# Mutating an antibody Fv against a bacterial polymer-forming cytoskeletal protein

The target was a bacterial polymer-forming cytoskeletal protein: MSDVIVIDGDMTTFKPSFGAATVVVRPGRITASGKARVLGKLACVVGDETSVSVAGCMYSAGPYSIPGTGTLSIASLAANQQAGTCQTGSKKLLLKGGSFTARFTVSVPAMQPPPGPGSPIPDPTPTYSGSGSFVATDATVKAG

The starting Fv, numbered sequentially along each chain, was: VH: EVQLQQSGAELVRPGALVKLSCKASGFTFTSSFIHWVKQRPEQGLELIGWIYPKYGYAIYDPKFQDKASITADTSSNTAYLQLSSLTSEDTAVYYCARDEDVYLAYWGQGTTLTVSS VL: DIKMTQSPSSMSASLGESVTITCKASRDIEDLLSWYQQKPWKSPKTLIYYADELADGVPSRFSGSGSGQDYSLTISSLESDDTATYYCLQSEKRLSTFGSGTKLELK

In silico complex, binder last:
Amino acid sequence: MSDVIVIDGDMTTFKPSFGAATVVVRPGRITASGKARVLGKLACVVGDETSVSVAGCMYSAGPYSIPGTGTLSIASLAANQQAGTCQTGSKKLLLKGGSFTARFTVSVPAMQPPPGPGSPIPDPTPTYSGSGSFVATDATVKAG
Amino acid sequence: EVQLQQSGAELVRPGALVKLSCKASGFTFTSSFIHWVKQRPEQGLELIGWIYPKYGYAIYDPKFQDKASITADTSSNTAYLQLSSLTSEDTAVYYCARDEDVYLAYWGQGTTLTVSS
Amino acid sequence: DIKMTQSPSSMSASLGESVTITCKASRDIEDLLSWYQQKPWKSPKTLIYYADELADGVPSRFSGSGSGQDYSLTISSLESDDTATYYCLQSEKRLSTFGSGTKLELK
Repeated sequence: MSDVIVIDGDMTTFKPSFGAATVVVRPGRITASGKARVLGKLACVVGDETSVSVAGCMYSAGPYSIPGTGTLSIASLAANQQAGTCQTGSKKLLLKGGSFTARFTVSVPAMQPPPGPGSPIPDPTPTYSGSGSFVATDATVKAG
Repeated sequence: EVQLQQSGAELVRPGALVKLSCKASGFTFTSSFIHWVKQRPEQGLELIGWIYPKYGYAIYDPKFQDKASITADTSSNTAYLQLSSLTSEDTAVYYCARDEDVYLAYWGQGTTLTVSS
Repeated sequence: DIKMTQSPSSMSASLGESVTITCKASRDIEDLLSWYQQKPWKSPKTLIYYADELADGVPSRFSGSGSGQDYSLTISSLESDDTATYYCLQSEKRLSTFGSGTKLELK
């Protein structure tokens, strides 16, 4: 079954739910690492998902209701986001597929407010897992 | 329409205490970070600190830890900057500003404080 | 604490020229840098956020660039209305830090 490939500059979207955390998401953008073209478009390969990084997203999590900030990234691709055969330089082409696993990495912890004149308690969780998807801008390309 | 309306100019004596106000409208005050910024005559901008009004949680630049107290009244959507033990070094324009995400999108008109004997 | 080194401290330029103002952070701030314009006796106005995104209502002759520790504001086709002091601000840490400012005057 062929699927749309991801090309240089394609956007990613992220679901705001990251387990116990809720993130104010922004779209990401993927950058192709190589020079390979498919139907004149600069194609992304497996590994290029590491170029997706969206810093400065606000979040809160459970009792940590004073917002913190962190960075959205792609943690792992789904199998249907990777072409079944090598297409360029022994690397698999990156496919739109379904949903990838996202990671939210805490930069400034959200804070639990104290019940009185104490210090607030920082969120000790360093990362949260979530999901997202690619938004392909050119649906003309197949991989198989 | 987002607005931050600051209190009028103040002329005070050294050693006194002053409380400046910043009344917000057009946004959800309780869940916004309200910043206070100092600008001495012919000088640059300095962050004093900020408050998250819903919980009264305030953070200060260490320079201002013993000088400034930032509070908020959520029933009147007003943030306050209190400055104590005033000296000539406190003569400045003081701005309040609201962040949007991680930048200061909206600014009050500023309040001029003059500390003079 | 993140130190912001802004340069130049002042500059003069002619109408229609391009100028570039720089800010260097003491560590990687991951594009969490904004630029502000302040005219005499006025509050600061946001020009650029996330290093290169133009704020609403700001003319496209203003542009931001940079990454990591090194950032720039470029003003092309200078107009008389651009006479102002410009500040950068880092927002990577909970306490933001302003640059020292750049005063721009037209000849």

Every structure and binding outcome here was predicted, and none was measured.

## Mutant 1

We begin with VL glutamate 92 to tryptophan, in CDR-L3, where the glutamate only grazed target Val108. It seemed from the prediction that this mutation favored binding over the starting design, and the mutant became our reference. The tryptophan lay against target Ser107, probably offering that strand a broader surface.

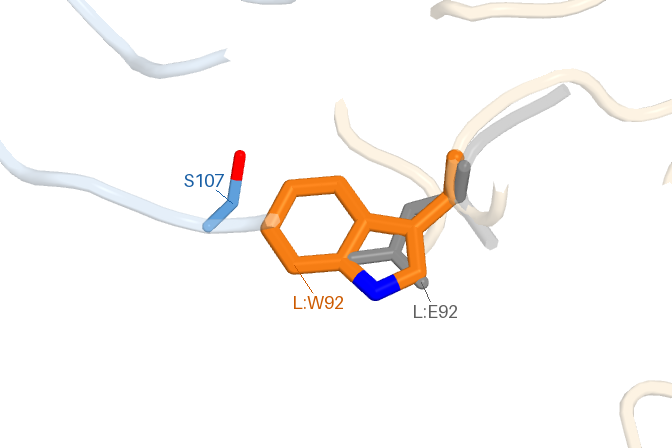
VL glutamate 92 to tryptophan beside target Ser107, with the old side chain gray, the new one orange and the target blue. These views use one predicted model apiece and draw its polar contacts as dashes; a bond that most other predictions lack is treated as absent in the text.

## Mutant 2

Next came VH tyrosine 52 to valine with VH valine 102 to isoleucine. The tyrosine, in CDR-H2, rested on target Ile66 and Pro67, and the valine, in CDR-H3, on target Gly56. In modelled binding, the pair made the Fv far inferior to the reference. No reliable complex emerged, and either the lost ring or the added bulk could have been responsible.

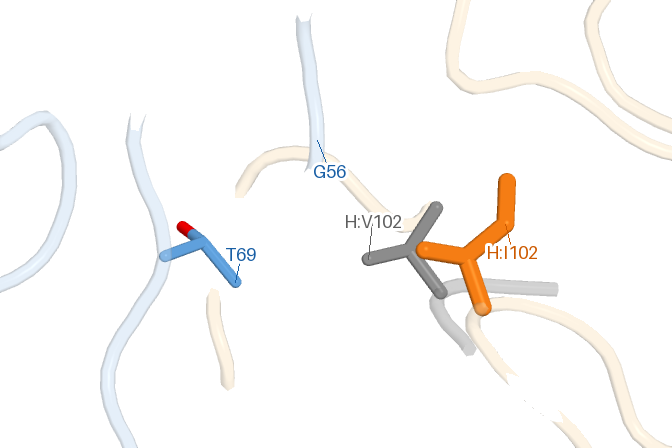
VH valine 102 to isoleucine, with target Gly56 and Thr69.

## Mutant 3

Now consider VH tyrosine 55 to arginine. This CDR-H2 tyrosine hydrogen-bonded to target Ser65 and leaned on Ile66 and Pro113. Per the model, binding moved sharply downward. The Fv could not be placed with confidence, perhaps because a flexible, charged side chain suited this largely nonpolar patch poorly.

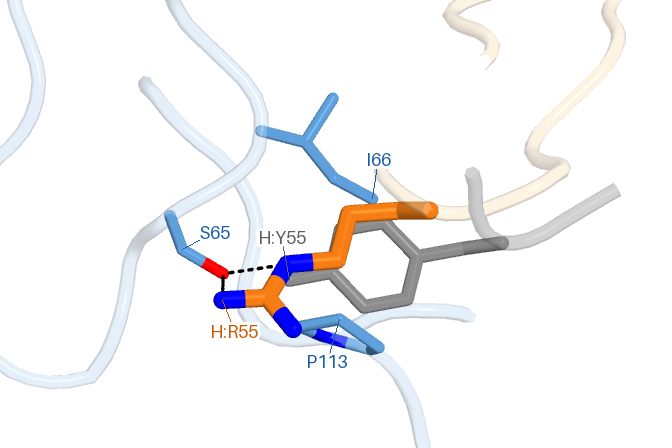
VH tyrosine 55 to arginine, with target Ser65, Ile66 and Pro113.

## Mutant 4

Over in CDR-L2, VL tyrosine 50 to asparagine replaced a ring lying against target Arg26. When it came to this mutation, predicted binding got much worse. The binding mode became uncertain. Aromatic faces pair well with arginine, and a short amide probably could not substitute.

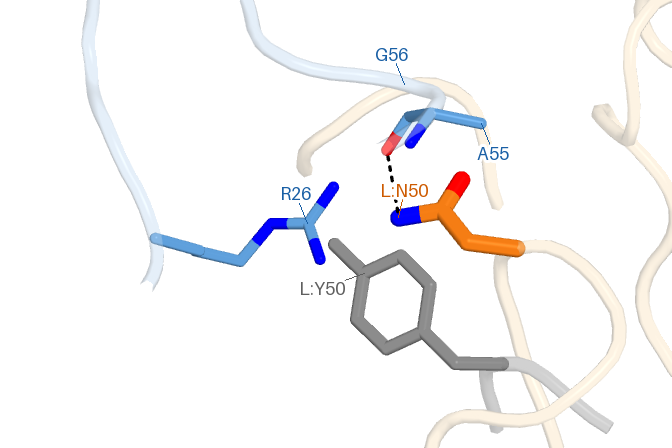
VL tyrosine 50 to asparagine, with target Arg26, Ala55 and Gly56.

## Mutant 5

VH tyrosine 52 to phenylalanine took the hydroxyl off the ring that met target Ile66 and Pro67. It seemed inconsequential for predicted binding, so the reference stood. Phenylalanine kept both contacts, suggesting that the hydroxyl contributed little.

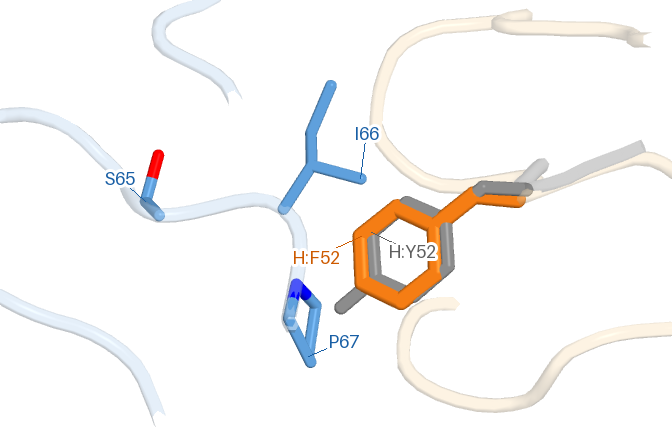
VH tyrosine 52 to phenylalanine, with target Ser65, Ile66 and Pro67.

## Mutant 6

Here VH tyrosine 55 to phenylalanine accompanied VL leucine 32 to glutamine. The tyrosine bonded to target Ser65 and touched Ile66 and Pro113, while the CDR-L1 leucine covered target Ala55 and Gly56. The computed result was a binder far inferior to the reference. Its placement was unreliable, and we could not separate losing a hydroxyl from making a nonpolar contact polar.

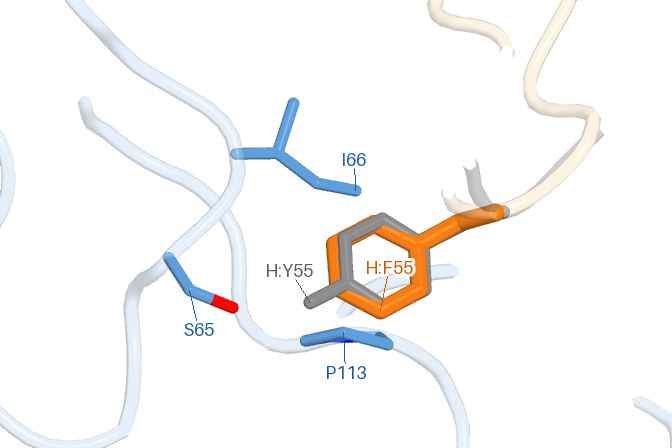
VH tyrosine 55 to phenylalanine, with target Ser65, Ile66 and Pro113.

## Mutant 7

Another pair combined VH tyrosine 52 to isoleucine with VH aspartate 99 to methionine. The tyrosine sat on target Ile66 and Pro67, and the CDR-H3 aspartate just brushed target Met58. Per the model, binding fell steeply. There was no trustworthy complex to inspect. Losing the ring was a plausible cause, though the methionine might also have interfered.

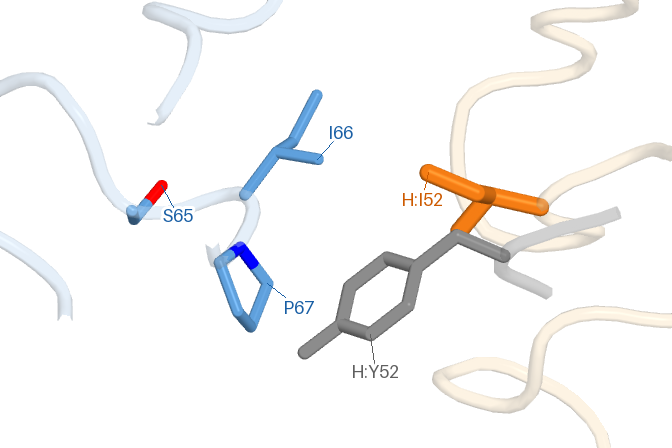
VH tyrosine 52 to isoleucine, with target Ser65, Ile66 and Pro67.

## Mutant 8

VL leucine 32 to alanine shortened the side chain covering target Ala55 and Gly56. With this mutation, predicted binding got much worse. The model found no convincing placement. Those small target residues barely project from their strand, so the binder probably had to supply the nonpolar bulk.

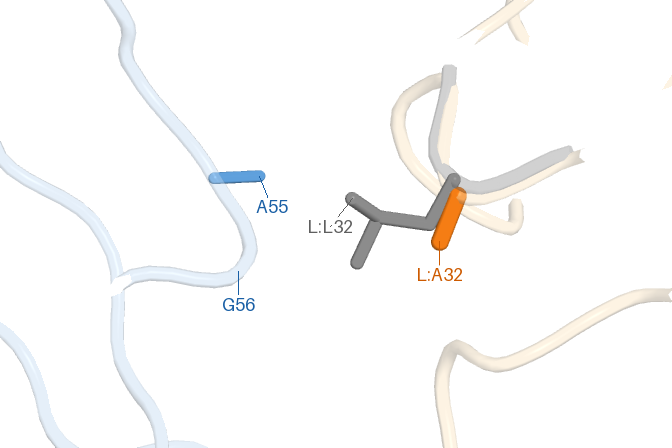
VL leucine 32 to alanine, laid onto the earlier design's pose, with target Ala55 and Gly56.

## Mutant 9

With VH tyrosine 55 to methionine, we returned to the residue that met target Ser65, Ile66 and Pro113. It seemed strongly unfavorable to predicted binding. Methionine still reached Ile66 and Pro113, but the hydrogen bond to Ser65 disappeared. Nonpolar contact alone apparently could not replace a rigid ring bearing a hydroxyl.

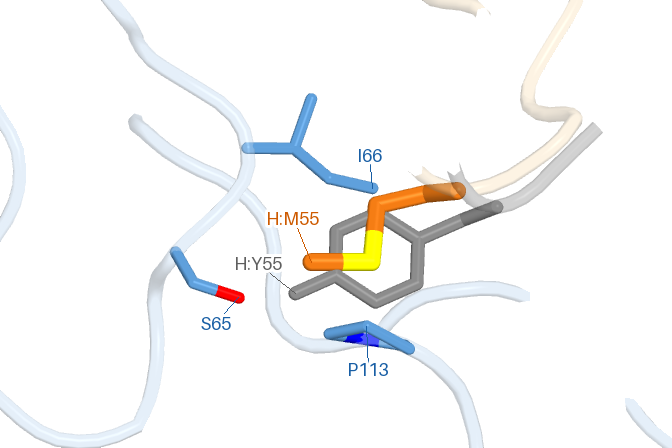
VH tyrosine 55 to methionine, with target Ser65, Ile66 and Pro113.

## Mutant 10

Then came VH tyrosine 52 to leucine, again over target Ile66 and Pro67. In expected binding, this made the Fv far inferior to the reference. No dependable complex formed. Since phenylalanine had been tolerated, the site probably needed a flat aromatic face, which also fitted the valine and isoleucine mutants.

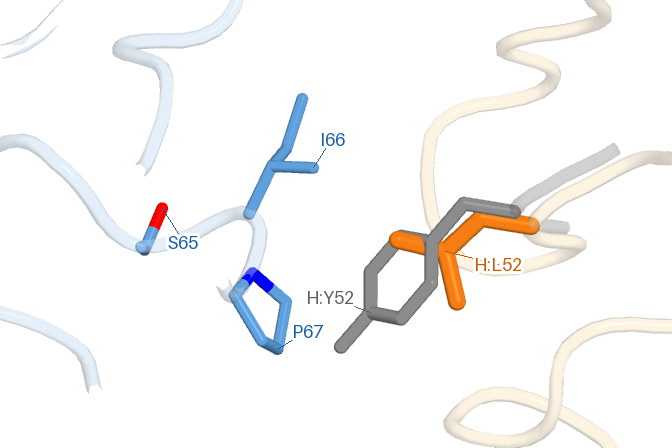
VH tyrosine 52 to leucine, with target Ser65, Ile66 and Pro67.

## Mutant 11

VH tyrosine 52 to phenylalanine now joined VH aspartate 101 to asparagine. The tyrosine contacted target Ile66 and Pro67, and the CDR-H3 aspartate skimmed target Met58. Per the model, binding moved upward, and this became the reference.

Phenylalanine kept the ring's contacts, while asparagine lightly touched target Val24, Gly56 and Met58. VH Val102 gained contact with target Met58, and VL Arg94 regained a hydrogen bond to the backbone of target Pro109. Phenylalanine alone had been neutral, so the gain likely involved asparagine, perhaps by removing a charge beside nonpolar residues.

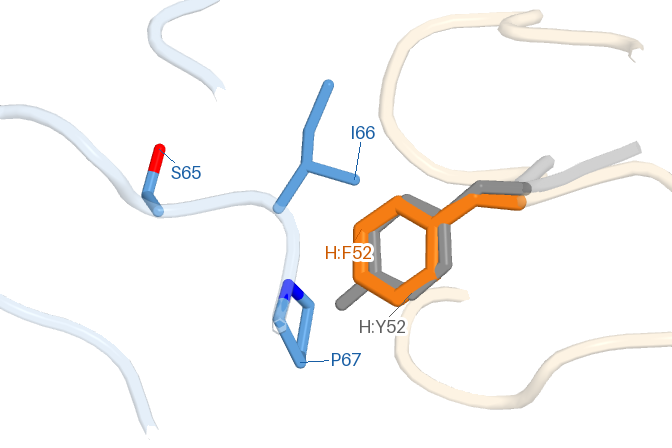
VH tyrosine 52 to phenylalanine, with target Ser65, Ile66 and Pro67.

## Mutant 12

In CDR-H1, VH phenylalanine 33 to leucine replaced a ring spanning target Met58, Ile66 and Pro67. Here, predicted binding got worse. Leucine merely grazed Met58, and VL Glu30 lost contact with target Ala55. The smaller side chain probably could not bridge strand and loop.

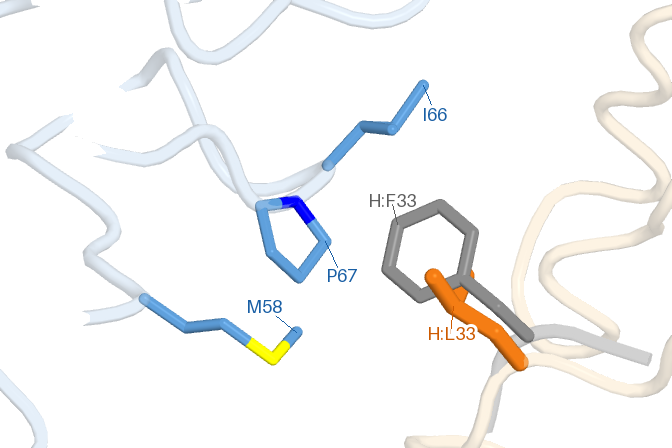
VH phenylalanine 33 to leucine, with target Met58, Ile66 and Pro67.

## Mutant 13

VH phenylalanine 52 to glutamate came with VL tyrosine 50 to histidine. The old rings rested on target Ile66 and Pro67, and on target Arg26, respectively. Together the mutations seemed very unfavorable to modelled binding. The complex was poorly defined, and either a charge on a nonpolar patch or a smaller ring beside arginine might explain it.

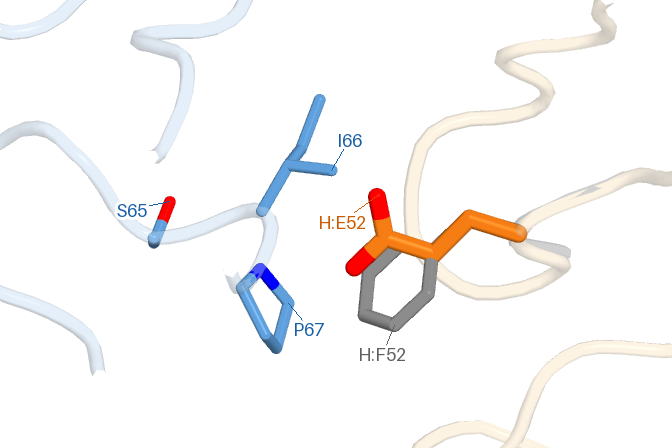
VH phenylalanine 52 to glutamate, laid onto the earlier design's pose, with target Ser65, Ile66 and Pro67.

## Mutant 14

VL tyrosine 50 to glutamine revisited the ring against target Arg26. In predicted binding, it left the Fv inferior to the reference. Glutamine still touched Arg26, perhaps because it reaches farther than asparagine, but it presumably lacked the ring's broad stacking surface.

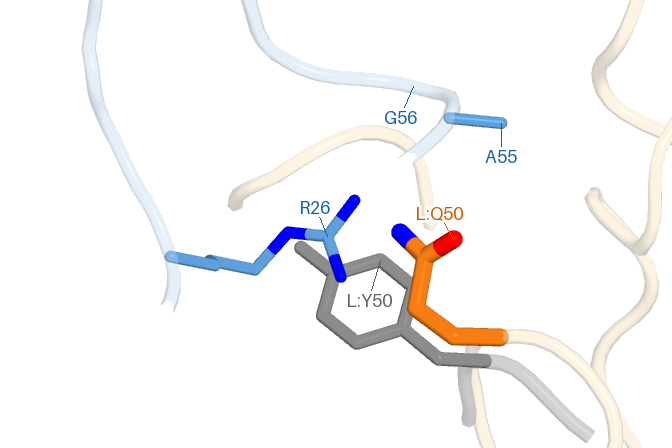
VL tyrosine 50 to glutamine, with target Arg26, Ala55 and Gly56.

## Mutant 15

VL glutamate 30 to lysine reversed a charge in CDR-L1, where the glutamate touched target Ala55 and hydrogen-bonded to Thr71. Per the model, binding moved upward, and this mutant became the reference. Lysine kept the Ala55 contact but lost the hydrogen bond, so these contacts did not explain the gain.

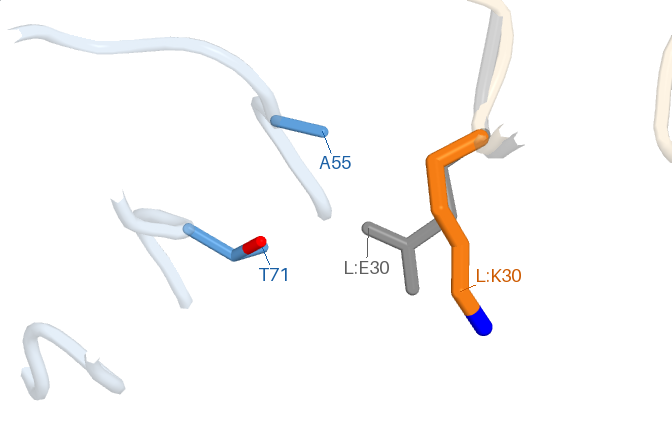
VL glutamate 30 to lysine, with target Ala55 and Thr71.

## Mutant 16

VH tyrosine 57 to arginine was paired with VH asparagine 101 to serine. The CDR-H2 tyrosine lay against target Ile66, Met111 and Pro120, while the asparagine brushed target Val24, Gly56 and Met58. For this pair, predicted binding got much worse. No credible placement remained. Arginine may have suited that nonpolar cluster poorly, but neither mutation was tested alone.

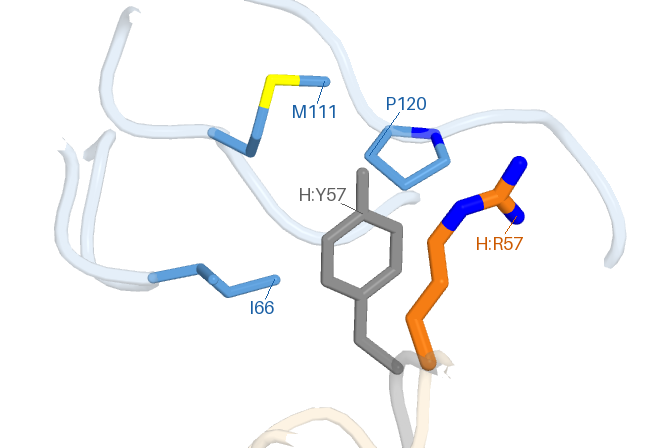
VH tyrosine 57 to arginine, laid onto the earlier design's pose, with target Ile66, Met111 and Pro120.

## What the target wanted

The best design was mutant 15, with a confidently modelled interface and far better predicted binding than the start. It carried VH Phe52 and Asn101, and VL Lys30 and Trp92.

Its sequence was: VH: EVQLQQSGAELVRPGALVKLSCKASGFTFTSSFIHWVKQRPEQGLELIGWIFPKYGYAIYDPKFQDKASITADTSSNTAYLQLSSLTSEDTAVYYCARDENVYLAYWGQGTTLTVSS VL: DIKMTQSPSSMSASLGESVTITCKASRDIKDLLSWYQQKPWKSPKTLIYYADELADGVPSRFSGSGSGQDYSLTISSLESDDTATYYCLQSWKRLSTFGSGTKLELK

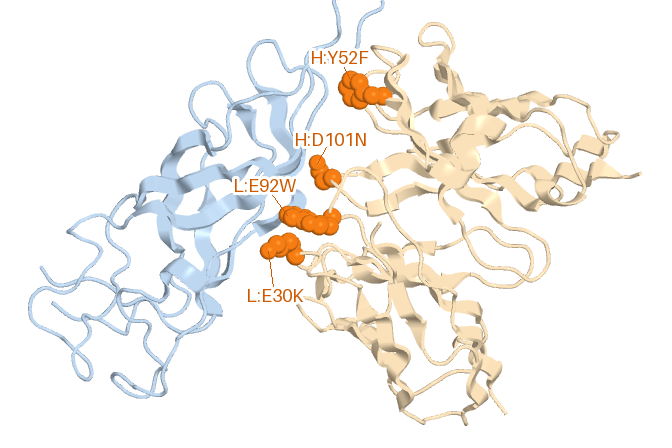
The whole final complex, with the target pale blue, the binder pale orange and the side chains that differ from the start as orange spheres.

Above all, the predictions favored aromatic rings around target Ile66 and Pro67: phenylalanine at VH 33, phenylalanine or tyrosine at VH 52, and tyrosine at VH 55, bonding to target Ser65. VH Tyr57 extended this cluster to target Met111 and Pro120, though it was never changed alone.

Elsewhere, they favored VL Tyr50 against target Arg26, nonpolar bulk at VL 32 over target Ala55 and Gly56, and VL Trp92 on target Ser107, whose backbone also bonded to VL Lys93. Near target Met58, the best design kept VH Val102 beside a neutral Asn101.

Replacing glutamate or aspartate at VL 30, VL 92 and VH 101 accompanied the predicted gains. What the predictions warned against was shrinking VL Leu32, or trading the interface rings for aliphatic, amide or charged side chains.